# Designing a minibinder for a Haliotis D-dopachrome decarboxylase-B-like protein

An N-terminal methionine marks this site on the target, the D-dopachrome decarboxylase-B-like protein from Haliotis. Its backbone hydrogen-bonds to the tail of a helical, 92-residue minibinder. All structures and effects on binding described here are computed, not measured.

Target sequence: MPLCLLYTNLKDTEVPGDLEVTLAETIAKALGKPMQKMNVTIQSGLRMYRLESTAPTCFLQIHSIDVFDKERNPTYTQPIIDVLKNALNIDGNRIVIQYLPIHLHDVGLEKPS

Starting binder: SLGPVAQEILRKVNKLRERAKGVKNKEIKDIVEDILDLAEIYLYERDSEKASKLLSKILRLHKKLHKVPTKDKYALEVKKEARDIVYELELS

The two are predicted to dock like this:
Amino acid sequence: MPLCLLYTNLKDTEVPGDLEVTLAETIAKALGKPMQKMNVTIQSGLRMYRLESTAPTCFLQIHSIDVFDKERNPTYTQPIIDVLKNALNIDGNRIVIQYLPIHLHDVGLEKPS
Amino acid sequence: SLGPVAQEILRKVNKLRERAKGVKNKEIKDIVEDILDLAEIYLYERDSEKASKLLSKILRLHKKLHKVPTKDKYALEVKKEARDIVYELELS
Repeated sequence: MPLCLLYTNLKDTEVPGDLEVTLAETIAKALGKPMQKMNVTIQSGLRMYRLESTAPTCFLQIHSIDVFDKERNPTYTQPIIDVLKNALNIDGNRIVIQYLPIHLHDVGLEKPS
Repeated sequence: SLGPVAQEILRKVNKLRERAKGVKNKEIKDIVEDILDLAEIYLYERDSEKASKLLSKILRLHKKLHKVPTKDKYALEVKKEARDIVYELELS
């Protein structure tokens, strides 16, 4: 189950209203995960610093099971950068993605009946 | 190829498929076997939309399985093991 956190110093009004859905779709396609298991949270209006500047930037954390390694991670990056670049109108060098492998025991859900 | 978590889930699927052969209640046995067959296909699926459809079908079959009553201890164990596999599919 991908658990995704997007942090930005853009104001909430500068973030497209459907970005959490668009980002979920992009990540699901990249990772080969079903949309019904996607989780995306966006935090806007944050204080952020990157490359000696407080100019517009974003930082995306993606927690997921089985999909992250040295060879596959670079293949995910550009499609996700492209979505964020276009949606937020920021330079690609102002976007950072962190891939965070997790285990089954790192995720808790209510058990099915 | 499957990642390590999917490989472990597949091992549980294969083990429960063998155990399900001993279930006397035909309805429980048939639903469990259907869940396990779909679970195996789901573990290998790389298309996000197809994976979503497979998981939805597995969840519907599990809901049906939950509603089938039994007093047989072995069938109850098999139902619980199937539920545990479905839970791990949702987590993964």

Binder helix 1 meets target I65, D66 and L104. Helices 2 and 3 lie against the target loop carrying P34, Q36 and K37, and helices 3 and 4 reach the target's C-terminal stretch, L104 to S113. Residues belong to the binder unless marked as the target's. Each mutant is compared with its parent, the best design so far.

1. In helix 3, S48 touches target A28 and hydrogen-bonds to the target K33 backbone, while S56 bonds to target Q36. Is complex formation predicted to be favoured or disfavoured by S48W with S56H? Result: Disfavoured, so the parent stays. W48 spreads over target E25, A28, K29, G32 and M35 but gives up the backbone bond, while H56 still bonds to target Q36. Broader packing may be a poor trade for serine's hydrogen bond, though either mutation could be responsible.

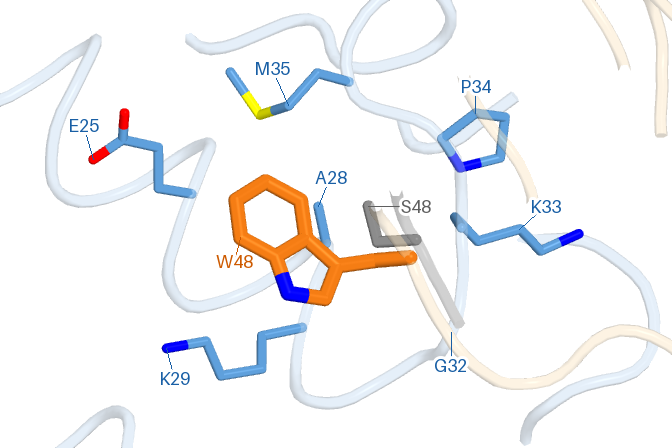
S48W is shown with the old side chain in gray, the new in orange, and target residues including A28, K29 and K33 in blue. These views use one predicted model apiece and draw its polar contacts as dashes; the text goes by what most predictions agree on, which may be fewer bonds.

2. H62 in helix 3 rests on target P112, and the terminal S92 bonds through its backbone to target M1 and K33. True or false: the H62Y/S92Q mutant is predicted to bind less tightly than the parent. Result: False; it is predicted to bind more tightly and becomes the parent. Y62 only grazes target P112 and S113. Q92 keeps the backbone bonds and adds a hydrogen bond to target D66. Target K37 trades its bonds with Y42 and L89 for a salt bridge with E90. Glutamine's longer reach and this charge pair plausibly contribute.

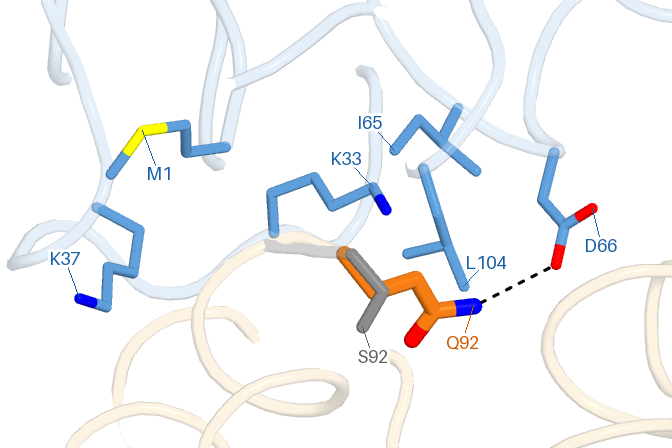
S92Q is shown with target M1, K33 and D66.

3. L55 in helix 3 lies against target Q36 and K37, and L91 in helix 4 nestles among target L104, V107 and L109. Does the L55H/L91G mutant retain less predicted affinity than the parent? Result: Yes, far less, and it is dropped. H55 keeps its neighbours and adds a hydrogen bond to target Q36. G91 retains only the backbone bond to target M1. Leaving the hydrophobic patch uncovered is the likeliest cost.

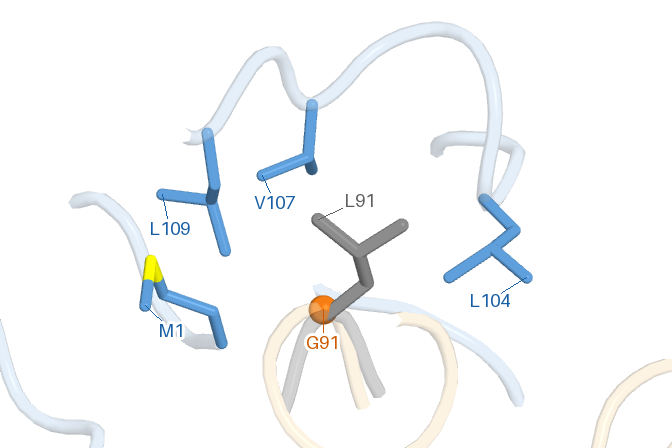
L91G is shown with target M1, L104, V107 and L109.

4. Y62 lightly contacts target P112 and S113, and E90 in helix 4 pairs with target K37. Is the predicted effect of Y62I with E90R on affinity positive, negative or null? Result: Negative, and the parent stays. I62 makes no lasting contact, while R90 turns to target L109 and the backbone of target E110. Reversing the charge removes the salt bridge, which probably contributes to the decline.

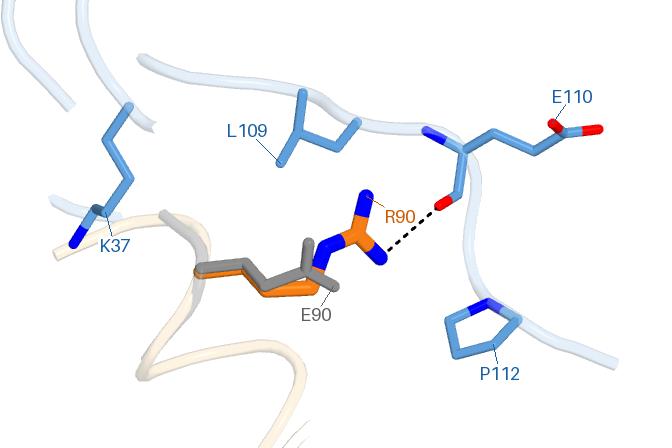
E90R is shown with target K37, L109 and E110.

5. Y42 in helix 2 leans on target P34, and L91 covers the target's hydrophobic patch. True or false: relative to the parent, Y42K with L91E is expected to favour binding. Result: False; it is expected to disfavour binding strongly, and neither mutation is kept. K42 scarcely reaches target P34. E91 still lies against target L104, V107 and L109, but placing a charge among nonpolar side chains is probably costly. Losing the aromatic ring on proline may add to the penalty.

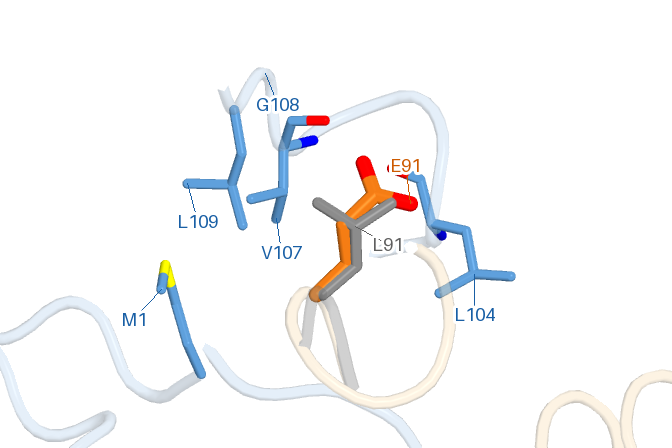
L91E is shown with target L104, V107 and L109.

6. L55 touches target Q36 and K37. Y87 in helix 4 lies along target L109, K111 and P112 and hydrogen-bonds to the target L109 backbone. Is the L55P/Y87S mutant predicted to be the better binder? Result: No, it is predicted worse, and the parent stays. P55 contacts target P34 and K37, while S87 loses the hydrogen bond and only brushes target K111 and P112. Serine seems too short here, and proline may also strain helix 3.

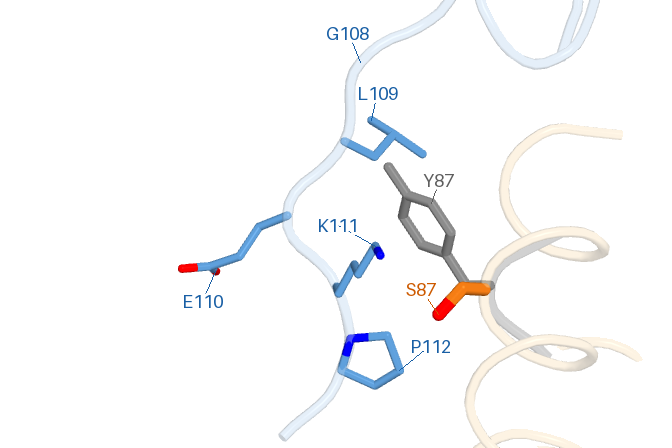
Y87S is shown with target L109, K111 and P112.

7. A51 in helix 3 sits against target P34, and L91 against target L104, V107 and L109. Is modelled complex formation favoured or disfavoured by A51Y with L91F? Result: Strongly disfavoured, so both are dropped. The prediction cannot place this mutant reliably, so contacts offer no explanation. Crowding by either larger ring is one possibility.

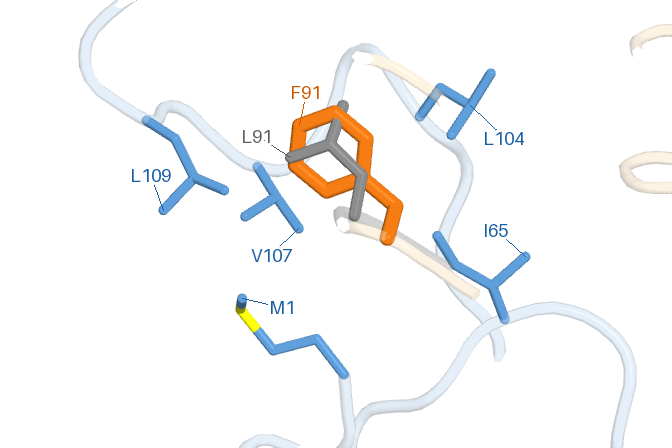
L91F is shown with target M1, I65, L104, V107 and L109.

8. S48 touches target A28 and bonds to the backbone of target K33 and M35, while Y87 bonds to that of target L109. True or false: the S48E/Y87W mutant is predicted to bind less tightly than the parent. Result: True, and the parent stays. E48 touches target A28 and K29, and W87 touches target K111 and P112, but neither bonds to the target backbone. The E90 salt bridge also disappears. The original hydroxyl groups may offer a geometry that these replacements cannot match.

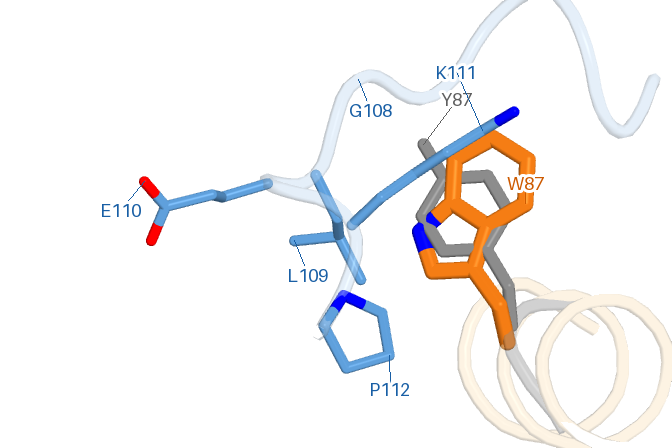
Y87W is shown with target L109, K111 and P112.

9. V5 in helix 1 contacts target I65, D66 and L104, and R83 in helix 4 rests on target P112. Does the V5A/R83Q mutant retain less predicted affinity than the parent? Result: No, it holds more and becomes the parent. A5 keeps its backbone bond to target D66 and its contact with target L104, which I9 now touches too. Q83 adds a hydrogen bond to the target P112 backbone. That bond, the removal of a positive charge near target K111, or a closer fit of helix 1 could each help.

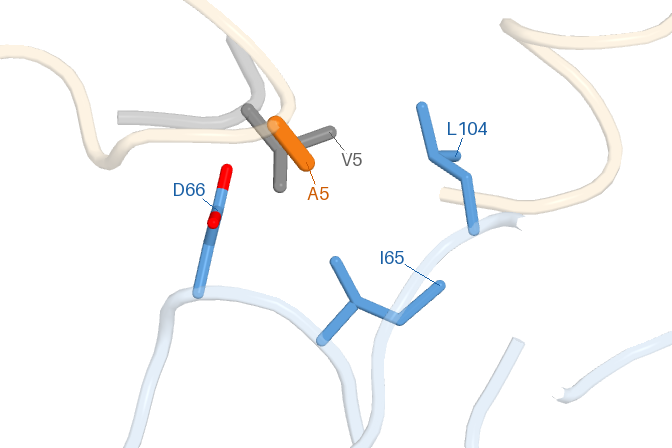
V5A is shown with target I65, D66 and L104.

10. S56 hydrogen-bonds to target Q36, and Y87 to the target L109 backbone. Is the computed effect of S56H with Y87F on affinity positive, negative or null? Result: Negative, so neither is kept. H56 preserves its bond. F87 still lies on target L109, K111 and P112, but has no hydroxyl to bond with. Serine and tryptophan lose the same bond, which suggests that it matters, although histidine at 56 may share the blame.

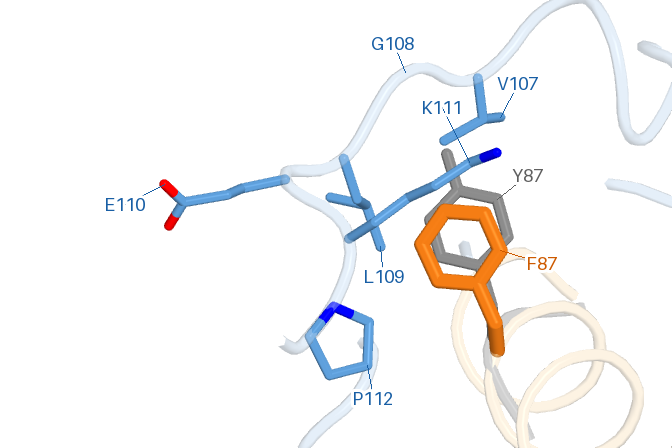
Y87F is shown with target L109, E110, K111 and P112.

11. R46, in a loop, skims target G32, and S56 bonds to target Q36. True or false: relative to the parent, R46L with S56N is predicted to favour binding. Result: False; it is predicted to disfavour binding, and the parent stays. L46 and N56 make much the same contacts as before, so these do not explain the outcome. Elsewhere, E90 loses its salt bridge to target K37, a possible indirect cost.

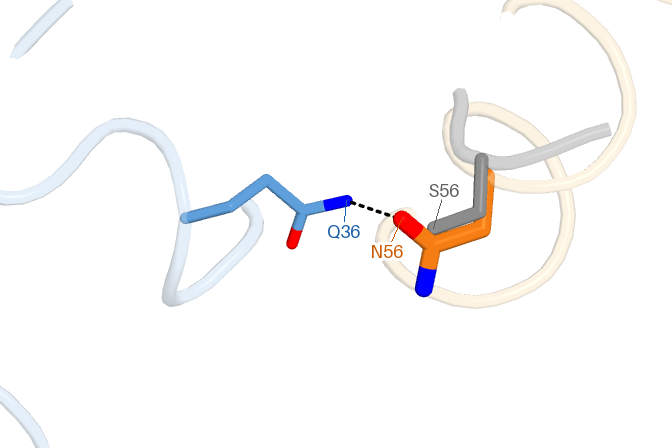
S56N is shown with target Q36.

12. I9 in helix 1 touches target L104, and L55 touches target Q36 and K37. Is the I9Y/L55F mutant predicted to be the better binder? Result: No, it is predicted far worse and is dropped. Y9 has no stable contact with the target, while F55 keeps the same neighbours. The E90 salt bridge and the Q92 bond to target D66 vanish, suggesting that the added bulk shifts how the binder sits.

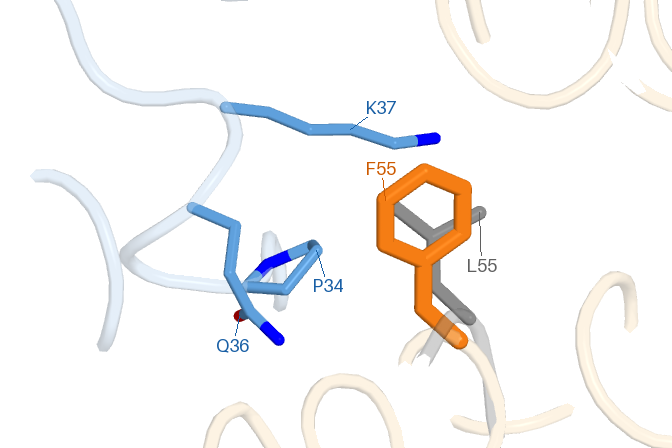
L55F is shown with target P34, Q36 and K37.

13. Loop residue E45 just reaches target G32, and Q83 both touches target P112 and bonds to its backbone. Is complex formation predicted to be favoured or disfavoured by E45H with Q83L? Result: Disfavoured, and the parent stays. Neither new side chain keeps hold of the target. Since E45 has little contact to lose, removing the glutamine amide seems the likelier cause.

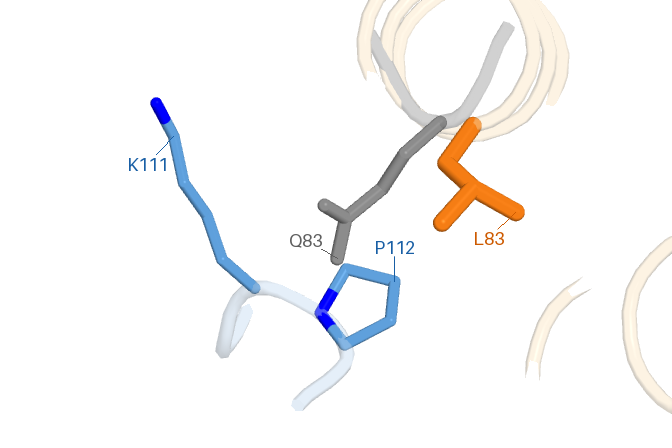
Q83L is shown with target K111 and P112.

14. In helix 4, E88 grazes target L104, and L91 sits among target L104, V107 and L109. True or false: the E88K/L91F mutant is expected to bind less tightly than the parent. Result: True, by a wide margin, and it is dropped. K88 and F91 keep the same neighbours, but Y62 loses its packing against target P112, and H66 against target S113. The contacts give no clear reason for so large a fall. Both mutants containing F91 fare far worse, hinting that the ring fits the patch poorly.

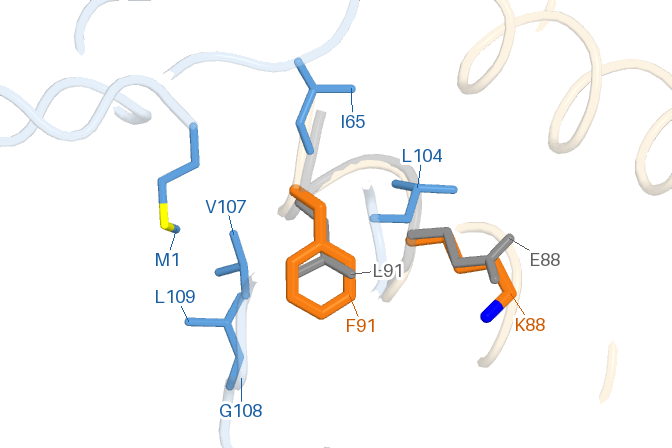
L91F and E88K are shown with target L104, V107 and L109.

15. Y62 now rests on target P112 and S113, and E90 pairs with target K37. Does the Y62L/E90D mutant retain less predicted affinity than the parent? Result: No, it retains about the same, and the parent stays. L62 still touches target P112, while D90 preserves the salt bridge and also meets target L109. Unlike Y62I/E90R, this pair keeps the proline contact and the negative charge, which may be why it is tolerated.

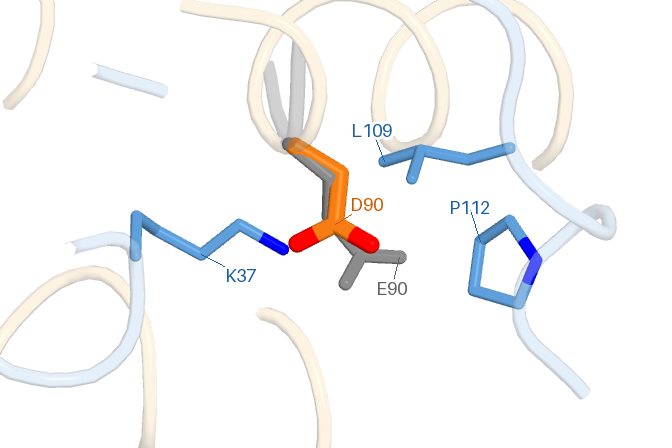
E90D is shown with target K37, L109 and P112.

16. E88 makes only a glancing contact with target L104, and its helix 4 neighbour L89 has no persistent target contact. Is the predicted effect of E88Y with L89V on affinity positive, negative or null? Result: Positive, and both are kept. Y88 settles against target L104, V89 stays off the target, and Q83 gains contact with target K111. An aromatic ring probably suits the target leucine better than a charged side chain does, though an indirect effect of V89 is possible.

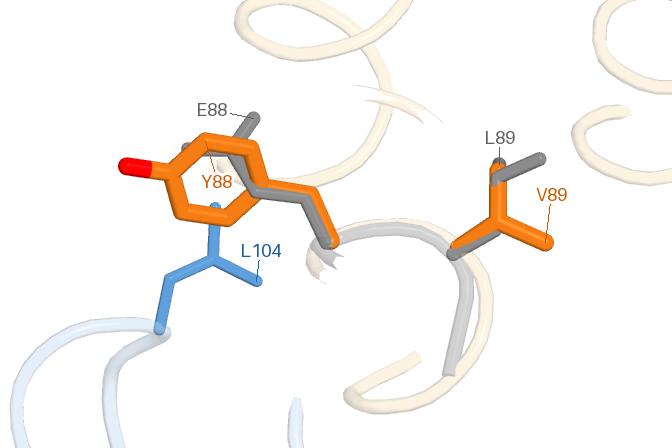
E88Y and L89V are shown with target L104.

Mutant 16 is the best design overall, and it is predicted to bind far better than the starting binder. It carries V5A, H62Y, R83Q, E88Y, L89V and S92Q.

Final binder: SLGPAAQEILRKVNKLRERAKGVKNKEIKDIVEDILDLAEIYLYERDSEKASKLLSKILRLYKKLHKVPTKDKYALEVKKEAQDIVYYVELQ

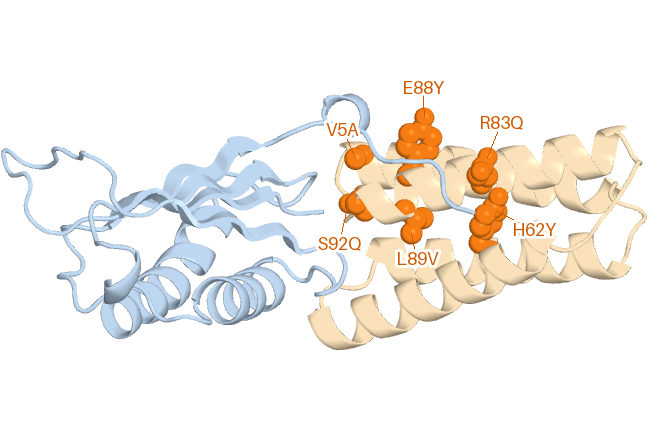
The final complex is shown with the target in pale blue, the binder in pale orange, and side chains that differ from the start as orange spheres.

Because every mutant carries a pair of mutations, the preferences at single positions are inferences. The predictions most consistently favour well-fitted nonpolar cover for target L104, V107 and L109. Leucine at 91 is central to this, with A5, I9 and Y88 gathered around target L104. Along the target's C-terminal stretch, they favour side chains that both pack and hydrogen-bond to its backbone: tyrosine at 87 and glutamine at 83. Tyrosine or leucine at 62 can cover target P112.

Around the target loop from K33 to K37, the predictions favour small residues at 48, 51 and 56 (serine, alanine and serine), tyrosine at 42, leucine at 55, and an acidic side chain at 90 to pair with target K37. At the binder's tail, the backbones of 91 and 92 hold target M1, while glutamine at 92 reaches target D66.

The predictions weigh most heavily against mutants with glycine, glutamate or phenylalanine at 91, or with aromatic rings at 9 and 55 together. They also disfavour those with a positive charge at 90, proline at 55, larger side chains at 48 or 56, or replacements at 83 and 87 that give up hydrogen bonds to the target backbone.